Minibinder designs against a Mycolicibacterium cupin

The target is a cupin type-2 domain-containing protein from Mycolicibacterium, and the sequence used may be a single domain of it. All structures and outcomes here come from computational prediction, and real binding could differ.

Target sequence: MRTDLARGDTTVPVEIVTGGAPSTLIVQGLKLTPGASSGWHTHPGAEYSAITAGGVVLQTAESCTGTEFGSGQAVFIPAGVPHRVTNENAGAAEVVVTYTVPADAPLRIDAPDACVG

Starting binder, 64 residues: MTKLKKAIRELEKQGWMVMGVKPEYPSGDYYYADLTIEKYDPKSKKPDGYITKDVRLRFPKSDQ

The two are predicted to dock like this:
Amino acid sequence: MRTDLARGDTTVPVEIVTGGAPSTLIVQGLKLTPGASSGWHTHPGAEYSAITAGGVVLQTAESCTGTEFGSGQAVFIPAGVPHRVTNENAGAAEVVVTYTVPADAPLRIDAPDACVG
Amino acid sequence: MTKLKKAIRELEKQGWMVMGVKPEYPSGDYYYADLTIEKYDPKSKKPDGYITKDVRLRFPKSDQ
């Protein structure tokens, strides 16, 4: 028996590079109700996430109005890139988030609002 | 920006993620919003490194 846990497509090139050092793979399920917000932060390694239900808006310094991602899409966030994820929809969003981070590094580093002004 | 959204932005500035926002509801002279919030604390003994809290915010109806 084989069962998908999550599946999503990107529209951009994706490269995950660890540099040869030991890494931790973290896989998490997130549920975001309408109005939920991650706050601005970075990760010390790549995040590669699949939207499995609903949708989210991803903000970065290069897209302050945000980019919508829905079910069947995936989000790629390079290491060190400040980002904020919100659920602007009326229904819940579900996301399977994967991280490939350096061993012993903290998973999350809070960051200032990259879109001030 | 609504008072709820402003409160969420303040929680974000303090390092909280807002994971759950239940629908606002009126009671007396106030509206209430129940939130589930998380903060990353790698020193905690939580398996995922996050501390989770439930909080209730209160807003005067006159400022709706």

The site spans the strand and loop residues from target Q28 to G39, with R84 and E88 on a neighboring segment and a loop running from P106 to D113. In the starting design, the binder's first strand makes backbone hydrogen bonds to target T33 and S37. Its helix forms salt bridges with target R84 and D113, and its third strand reaches the target loop at P106. Replacement positions below always refer to the binder.

1. The replacements are K to R at position 5, I to V at 8, R to K at 9 and M to L at 17. In the helix, K5 and I8 only graze the target, while R9 forms a salt bridge with target D113. On the first strand, M17 rests against target S38 and R108. The binder bearing these replacements is predicted to underperform the starting design by a wide margin. No reliable binding pose emerges, so even conservative changes can be costly together. The starting design remains the running best.

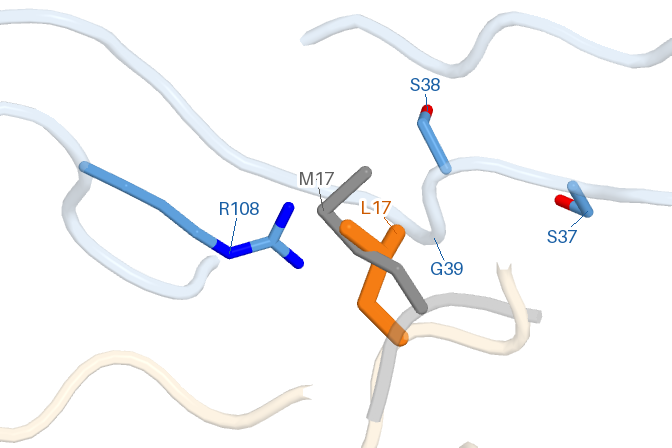
M to L at position 17 near target S37, S38, G39 and R108, with the old side chain gray, the new one orange and target residues blue. Dashes in these pictures mark polar contacts in a single prediction; only those that persist from model to model count as bonds in the text.

2. This design has G to N at position 15 and M to Q at 19. The loop residue G15 skims target D110, and M19 lies against target L30 and L32 while its backbone bonds to T33. With these in place, predicted binding falls. N15 meets target D110 more fully, but Q19 keeps only glancing contacts and loses the backbone bond. A polar amide is probably a poor partner for two leucines.

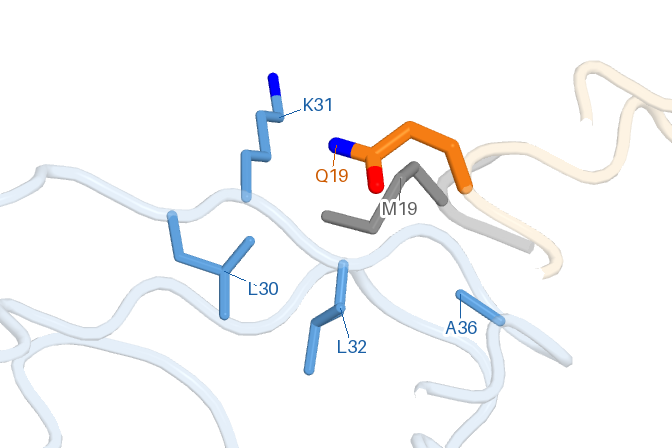
M to Q at position 19, with target L30, K31, L32 and A36.

3. The replacements are I to V at position 8, G to R at 20, D to E at 48 and Y to H at 50. All four originals make light contact: I8 with target G35 and S37, G20 with T33, D48 with Q28, and Y50 with L107 and R108. The set weakens predicted binding. R20 settles against target T33, but V8 and H50 touch less than their predecessors. Shrinking those two side chains may outweigh the added contact.

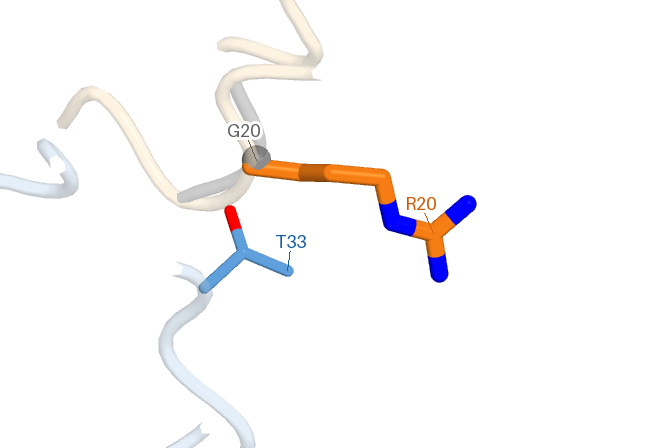
G to R at position 20, with target T33.

4. This design has V to T at position 18, M to V at 19, E to P at 24 and S to K at 27. V18 and M19 make backbone bonds to target S37 and T33, while E24 and S27 have no lasting contact. The binder is predicted to do far worse than the running best, and no dependable pose is found. The shorter V19 may fail to reach the target leucines, though the proline could also disturb the binder's fold.

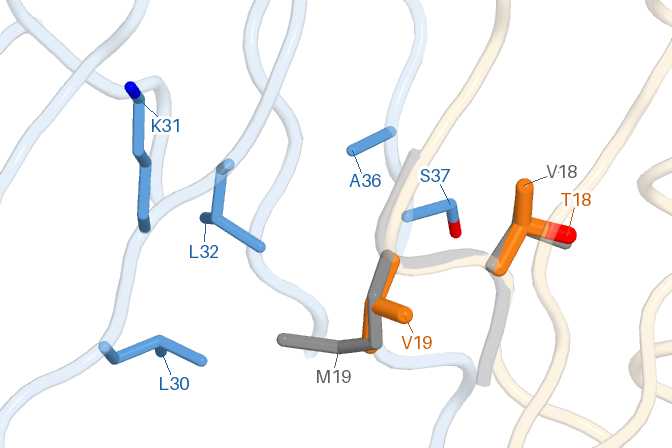
M to V at position 19 and V to T at 18, with target L30, L32, A36 and S37.

5. The replacements are M to E at position 17, G to H at 20, Y to W at 40 and F to I at 59. M17 lies on target S38 and R108, and G20 brushes T33. Y40 covers target P106 to R108 and hydrogen bonds to the L107 backbone, while F59 is off the interface. With these in place, predicted binding rises, and all four are carried forward in a new running best. E17 keeps the packing and adds a salt bridge to target R108. H20 rests on target T33 and bonds to the K31 backbone. W40 covers the same loop without the tyrosine's hydrogen bond. The two new polar links plausibly help, but no replacement is isolated.

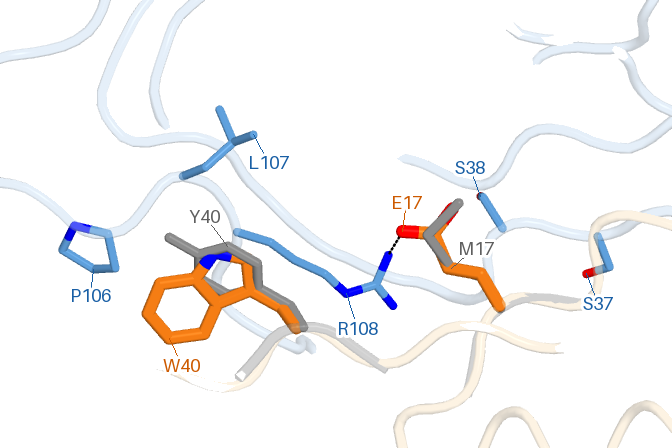
Y to W at position 40 and M to E at 17, with target S38, P106, L107 and R108.

6. This design has E to M at position 17 and H to S at 20, where the old residues pair with target R108 and the K31 backbone, respectively. The two replacements sharply weaken predicted binding. Both new residues still lie against the target, but the salt bridge and hydrogen bond vanish, as does the backbone bond from binder M19 to target T33. This suggests that E17, H20 or both help hold the strand in place.

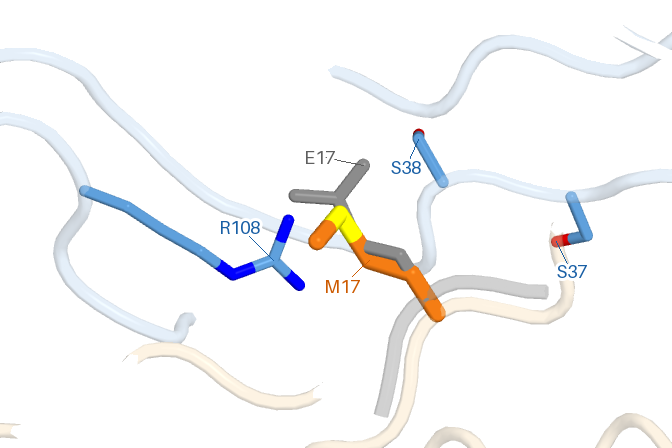
E to M at position 17, with target S37, S38 and R108.

7. The replacements are E to T at position 17 and M to G at 19. E17 supplies the salt bridge to target R108, and M19 contacts target L32 and T33. The binder bearing them is predicted to underperform the running best badly, with no credible pose. Threonine has no charge to offer the arginine, and glycine removes a nonpolar side chain while probably loosening the strand.

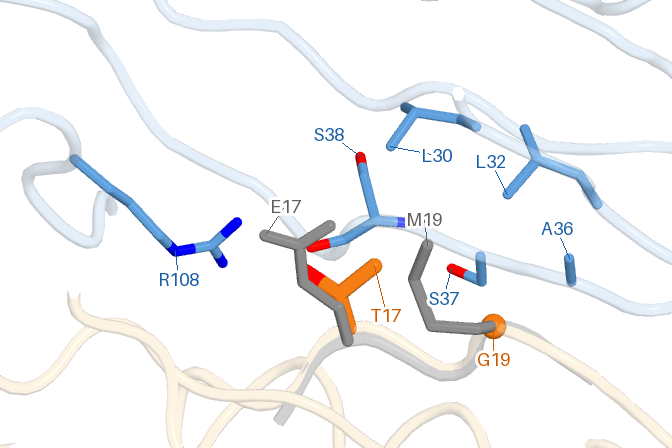
E to T at position 17 and M to G at 19, overlaid on the running best's pose, with target L30, L32, S38 and R108.

8. This design has K to A at position 3 in the helix, K to E at 22 and K to P at 45 in loops, and D to K at 54 in the fourth strand. None of the old residues holds a contact with the target. With these in place, predicted binding rises, and the design becomes the running best. The new residues also stay clear of the target, so contacts do not explain the gain. A steadier fold or altered surface charge might.

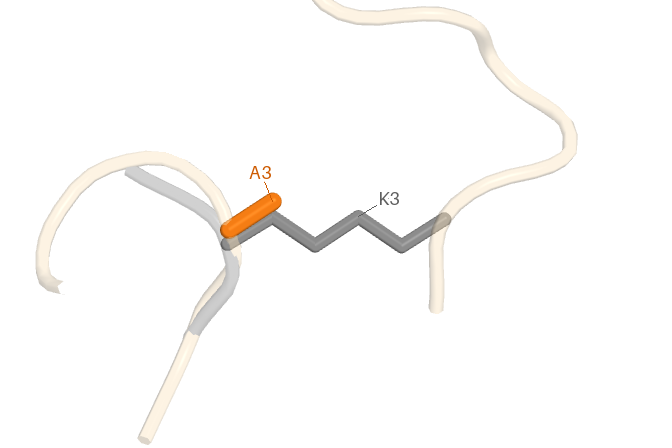
K to A at position 3, with no target residue close enough to draw.

9. The replacements are V to N at positions 18 and 21, W to D at 40 and Y to Q at 50. The valines make backbone bonds to target S37 and T33, W40 leans on target P106 and R108, and Y50 skims the same loop. The set greatly weakens predicted binding and leaves the pose uncertain. Asparagine favors strands less than valine does, and both aromatic rings are gone, so two parts of the interface may suffer at once.

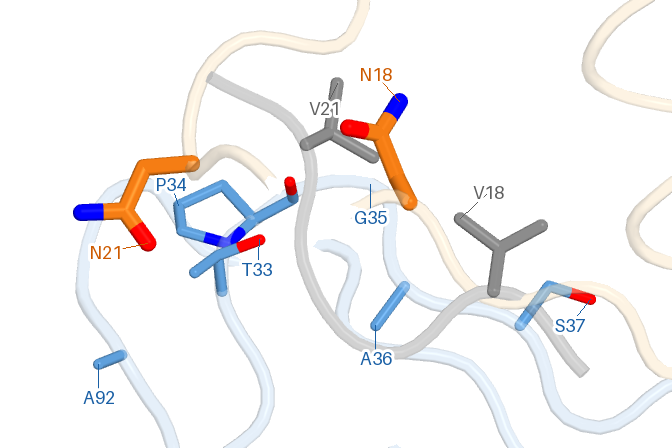
V to N at positions 21 and 18, overlaid on the running best's pose, with target T33, G35 and S37.

10. This design has R to A at position 9, E to Y at 17, H to S at 20 and S to P at 62. R9, E17 and H20 make polar links to target D113, R108 and K31, respectively, while S62 makes no contact. The binder is predicted to fall far short of the running best. It has no trustworthy pose, plausibly because two salt bridges and a hydrogen bond are removed together.

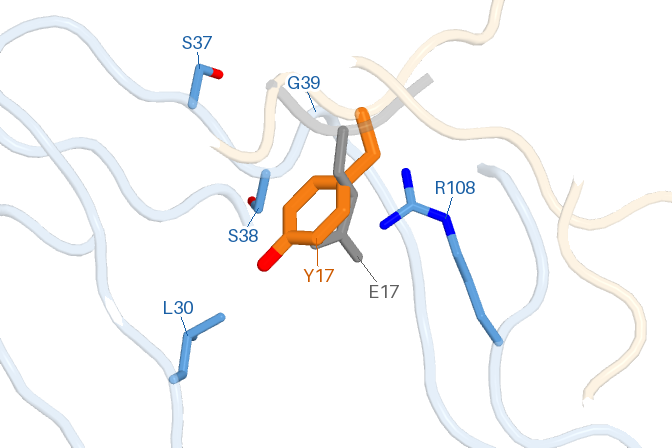
E to Y at position 17, with target S37, S38, G39 and R108.

11. The replacements are I to K at position 8, E to R at 12, V to H at 18 and D to G at 48. I8 and D48 touch the target lightly, and V18 pairs with the target S37 backbone. E12 hydrogen bonds to target S37 and forms a salt bridge with R84. With these in place, predicted binding falls steeply, and no clear pose remains. Putting a positive charge opposite target R84 is one likely cause.

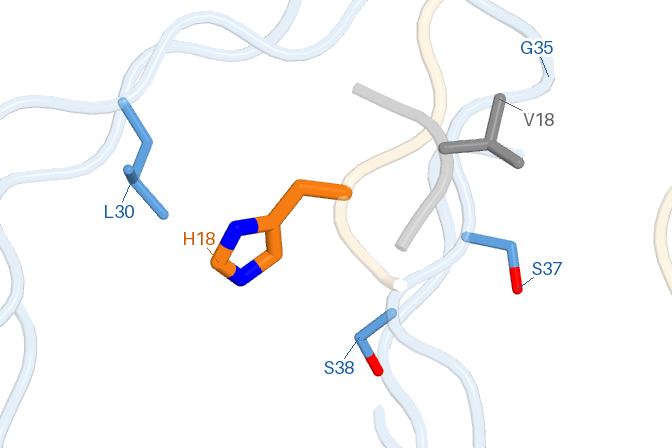
V to H at position 18, overlaid on the running best's pose, with target G35, S37 and S38.

12. This design has G to K at position 15, H to I at 20, W to Y at 40 and Y to E at 50. G15, W40 and Y50 all border target R108, and H20 bonds to the target K31 backbone. The set weakens predicted binding severely. K15 reaches target D110, but I20 cannot make the side-chain hydrogen bond. Y40 keeps only target P106, E50 loses contact, and binder E17 no longer packs against target R108. The weakened hold around that arginine probably contributes.

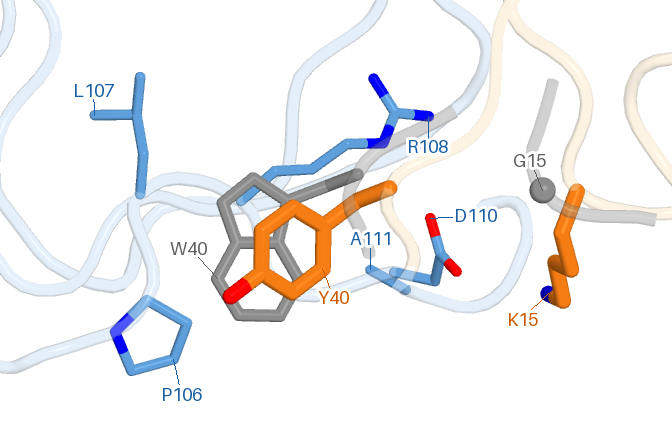
W to Y at position 40 and G to K at 15, with target P106, R108 and D110.

13. The replacements are R to A at position 9, E to Y at 17, M to Q at 19 and W to Y at 40. R9 and E17 form salt bridges with target D113 and R108, while M19 and W40 cover target L32 and P106. The binder bearing them is predicted to underperform the running best heavily, and its placement is unresolved. Losing two charge pairs along with a nonpolar contact may leave too little to anchor it.

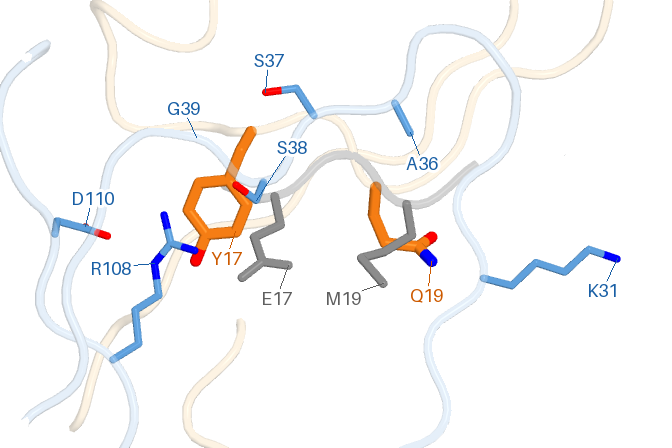
E to Y at position 17 and M to Q at 19, with target K31, A36, S38 and R108.

14. This design has E to N at position 17, V to A at 18, M to D at 19 and W to F at 40. The first three originals contact target R108, S37 and L32, respectively, and W40 lies on the P106 loop. With these in place, predicted binding falls. N17 trades the salt bridge for a bond to the target S37 backbone, and A18 keeps its own backbone bond. F40 sits on target L107 and R108, and binder Y50 gains a hydrogen bond to that arginine. However, D19 makes only faint contact, and binder H20 loses target K31. The new hydrogen bonds apparently do not cover these losses.

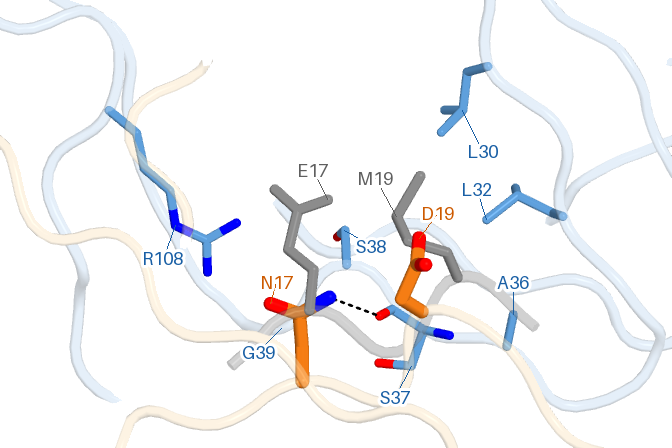
E to N at position 17 and M to D at 19, with target L30, L32, S37 and R108.

15. The replacements are E to L at position 17, V to I at 18, M to Q at 19 and D to S at 48. The three strand residues engage target R108, S37 and L32, while D48 grazes target Q28 and L107. The set greatly weakens predicted binding, and no convincing pose is obtained. Making position 17 nonpolar and position 19 polar likely mismatches both with their target neighbors.

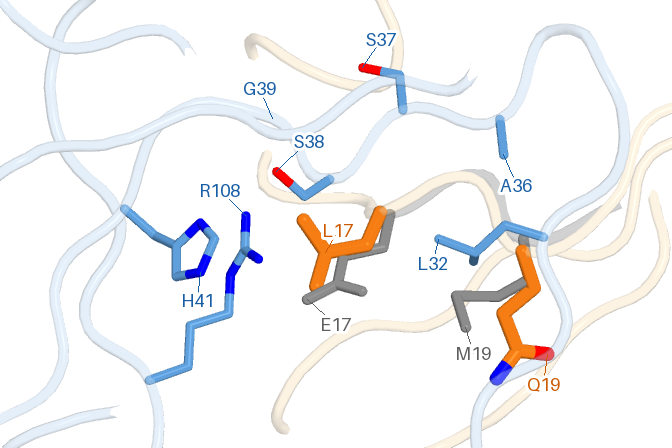
E to L at position 17 and M to Q at 19, overlaid on the running best's pose, with target L32, S38 and R108.

16. This design has R to A at position 9 and W to Y at 40. R9 lies against target R84, despite their like charges, and pairs with D113. W40 rests on target P106 and R108. The binder is predicted to underperform the running best. A9 makes no contact, while Y40 covers the loop and bonds to the target L107 backbone, so the lost arginine is the likelier cause. Design 13 has both replacements and fares much worse, which points to an added cost from its changes at 17 and 19.

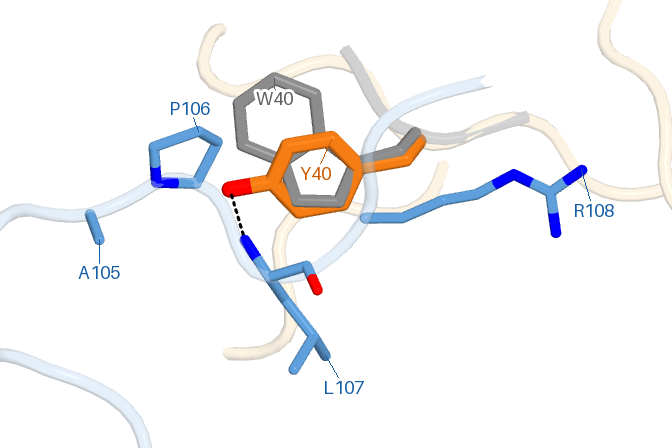
W to Y at position 40, with target P106, L107 and R108.

17. The replacements are S to K at position 27 in the second strand and V to I at 55 in the fourth. Neither old residue has a stable target contact. With these in place, predicted binding rises, and both are kept in the new running best. Neither new residue engages the target, so any benefit is presumably indirect, perhaps through tighter packing within the binder.

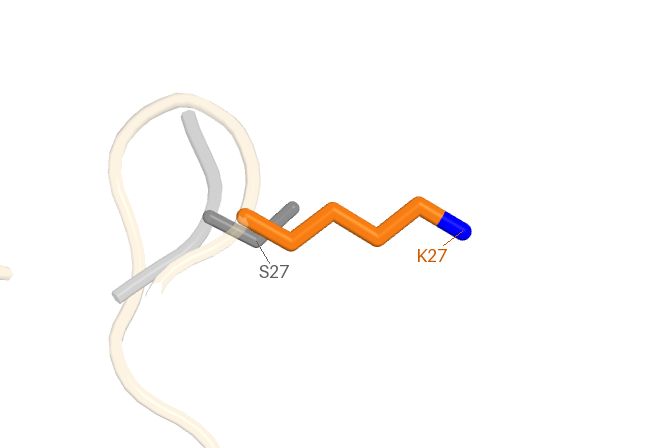
S to K at position 27, with no target residue close enough to draw.

18. This design has R to Y at position 9, G to D at 15, V to I at 21 and D to W at 48. R9 pairs with target D113, G15 skims D110, V21 contacts T33 and G35, and D48 now hydrogen bonds to Q28. The set sharply weakens predicted binding. I21 preserves the valine's contacts, W48 lies on target I26 and L107, and binder P47 gains a backbone bond to that leucine. But Y9 loses the salt bridge, D15 faces the like charge of target D110, and binder W40 slips off target R108. The poorer charge matching may outweigh the new packing.

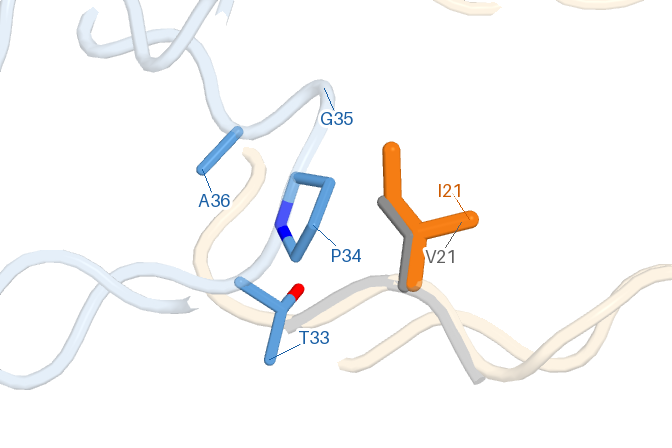
V to I at position 21, with target T33, P34 and G35.

19. The replacements are I to S at position 8 and G to S at 15. I8 brushes target G35 and S37, and G15 brushes target R108 and D110. The binder bearing them is predicted to underperform the running best. S15 hydrogen bonds to target D110, and binder W40 gains contact with target L107. However, binder D48 loses its bond to target Q28, and binder Y50 its packing on target R108. These distant changes suggest a shifted pose, perhaps because the helix loses nonpolar bulk or the loop loses glycine's flexibility.

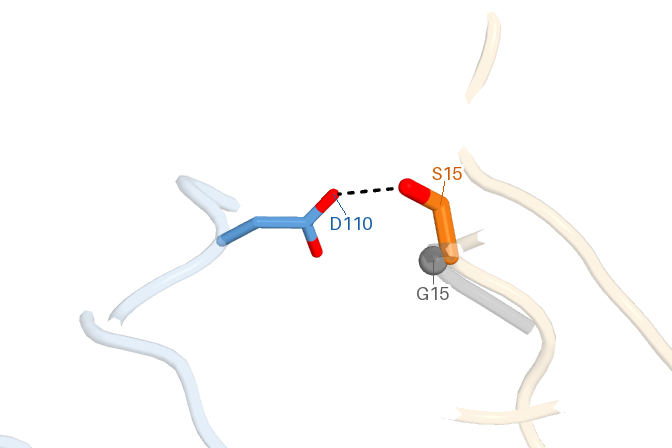
G to S at position 15, with target D110.

The best overall is design 17, which includes the replacements from designs 5 and 8. It is predicted to bind far better than the starting design, with a confidently modelled interface.

Final sequence: MTALKKAIRELEKQGWEVMHVEPEYPKGDYYYADLTIEKWDPKSPKPDGYITKKIRLRIPKSDQ

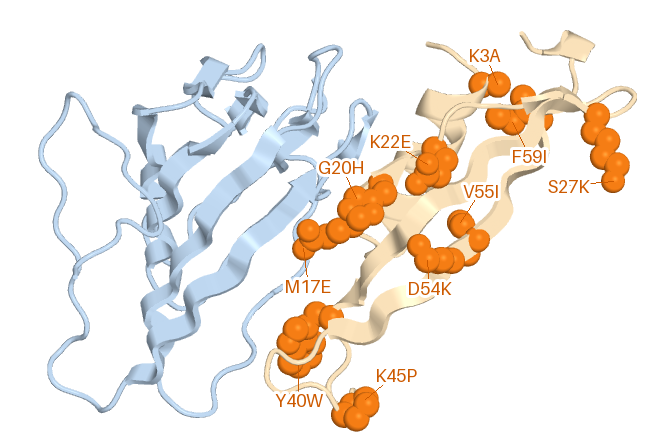
The final complex, with the target pale blue, the binder pale orange and side chains that differ from the start as orange spheres.

The predictions favor a binder strand that pairs with target T33 and S37 through the backbone at positions 18, 19 and 21. Along it, they favor an acid at 17 for target R108, methionine at 19 for L30 and L32, and histidine at 20 for the K31 backbone. In the helix, the preferred charges are R9 for target D113 and E12 for target R84, with K5 also reaching target E88 in the final model. Aromatic rings at 40 and 50 cover the target loop from P106 to R108, and binder D48 bonds to target Q28.

The predictions argue against polar or shortened side chains at 19, giving up the salt bridges, and placing like charges opposite target R84 or D110 at positions 12 and 15. Every design that replaces G15 or I8 also does worse, even when it gains a contact. Since replacements always come in groups, these preferences are inferences. Positions away from the interface are worth varying too, as two of the three predicted gains come from changes there.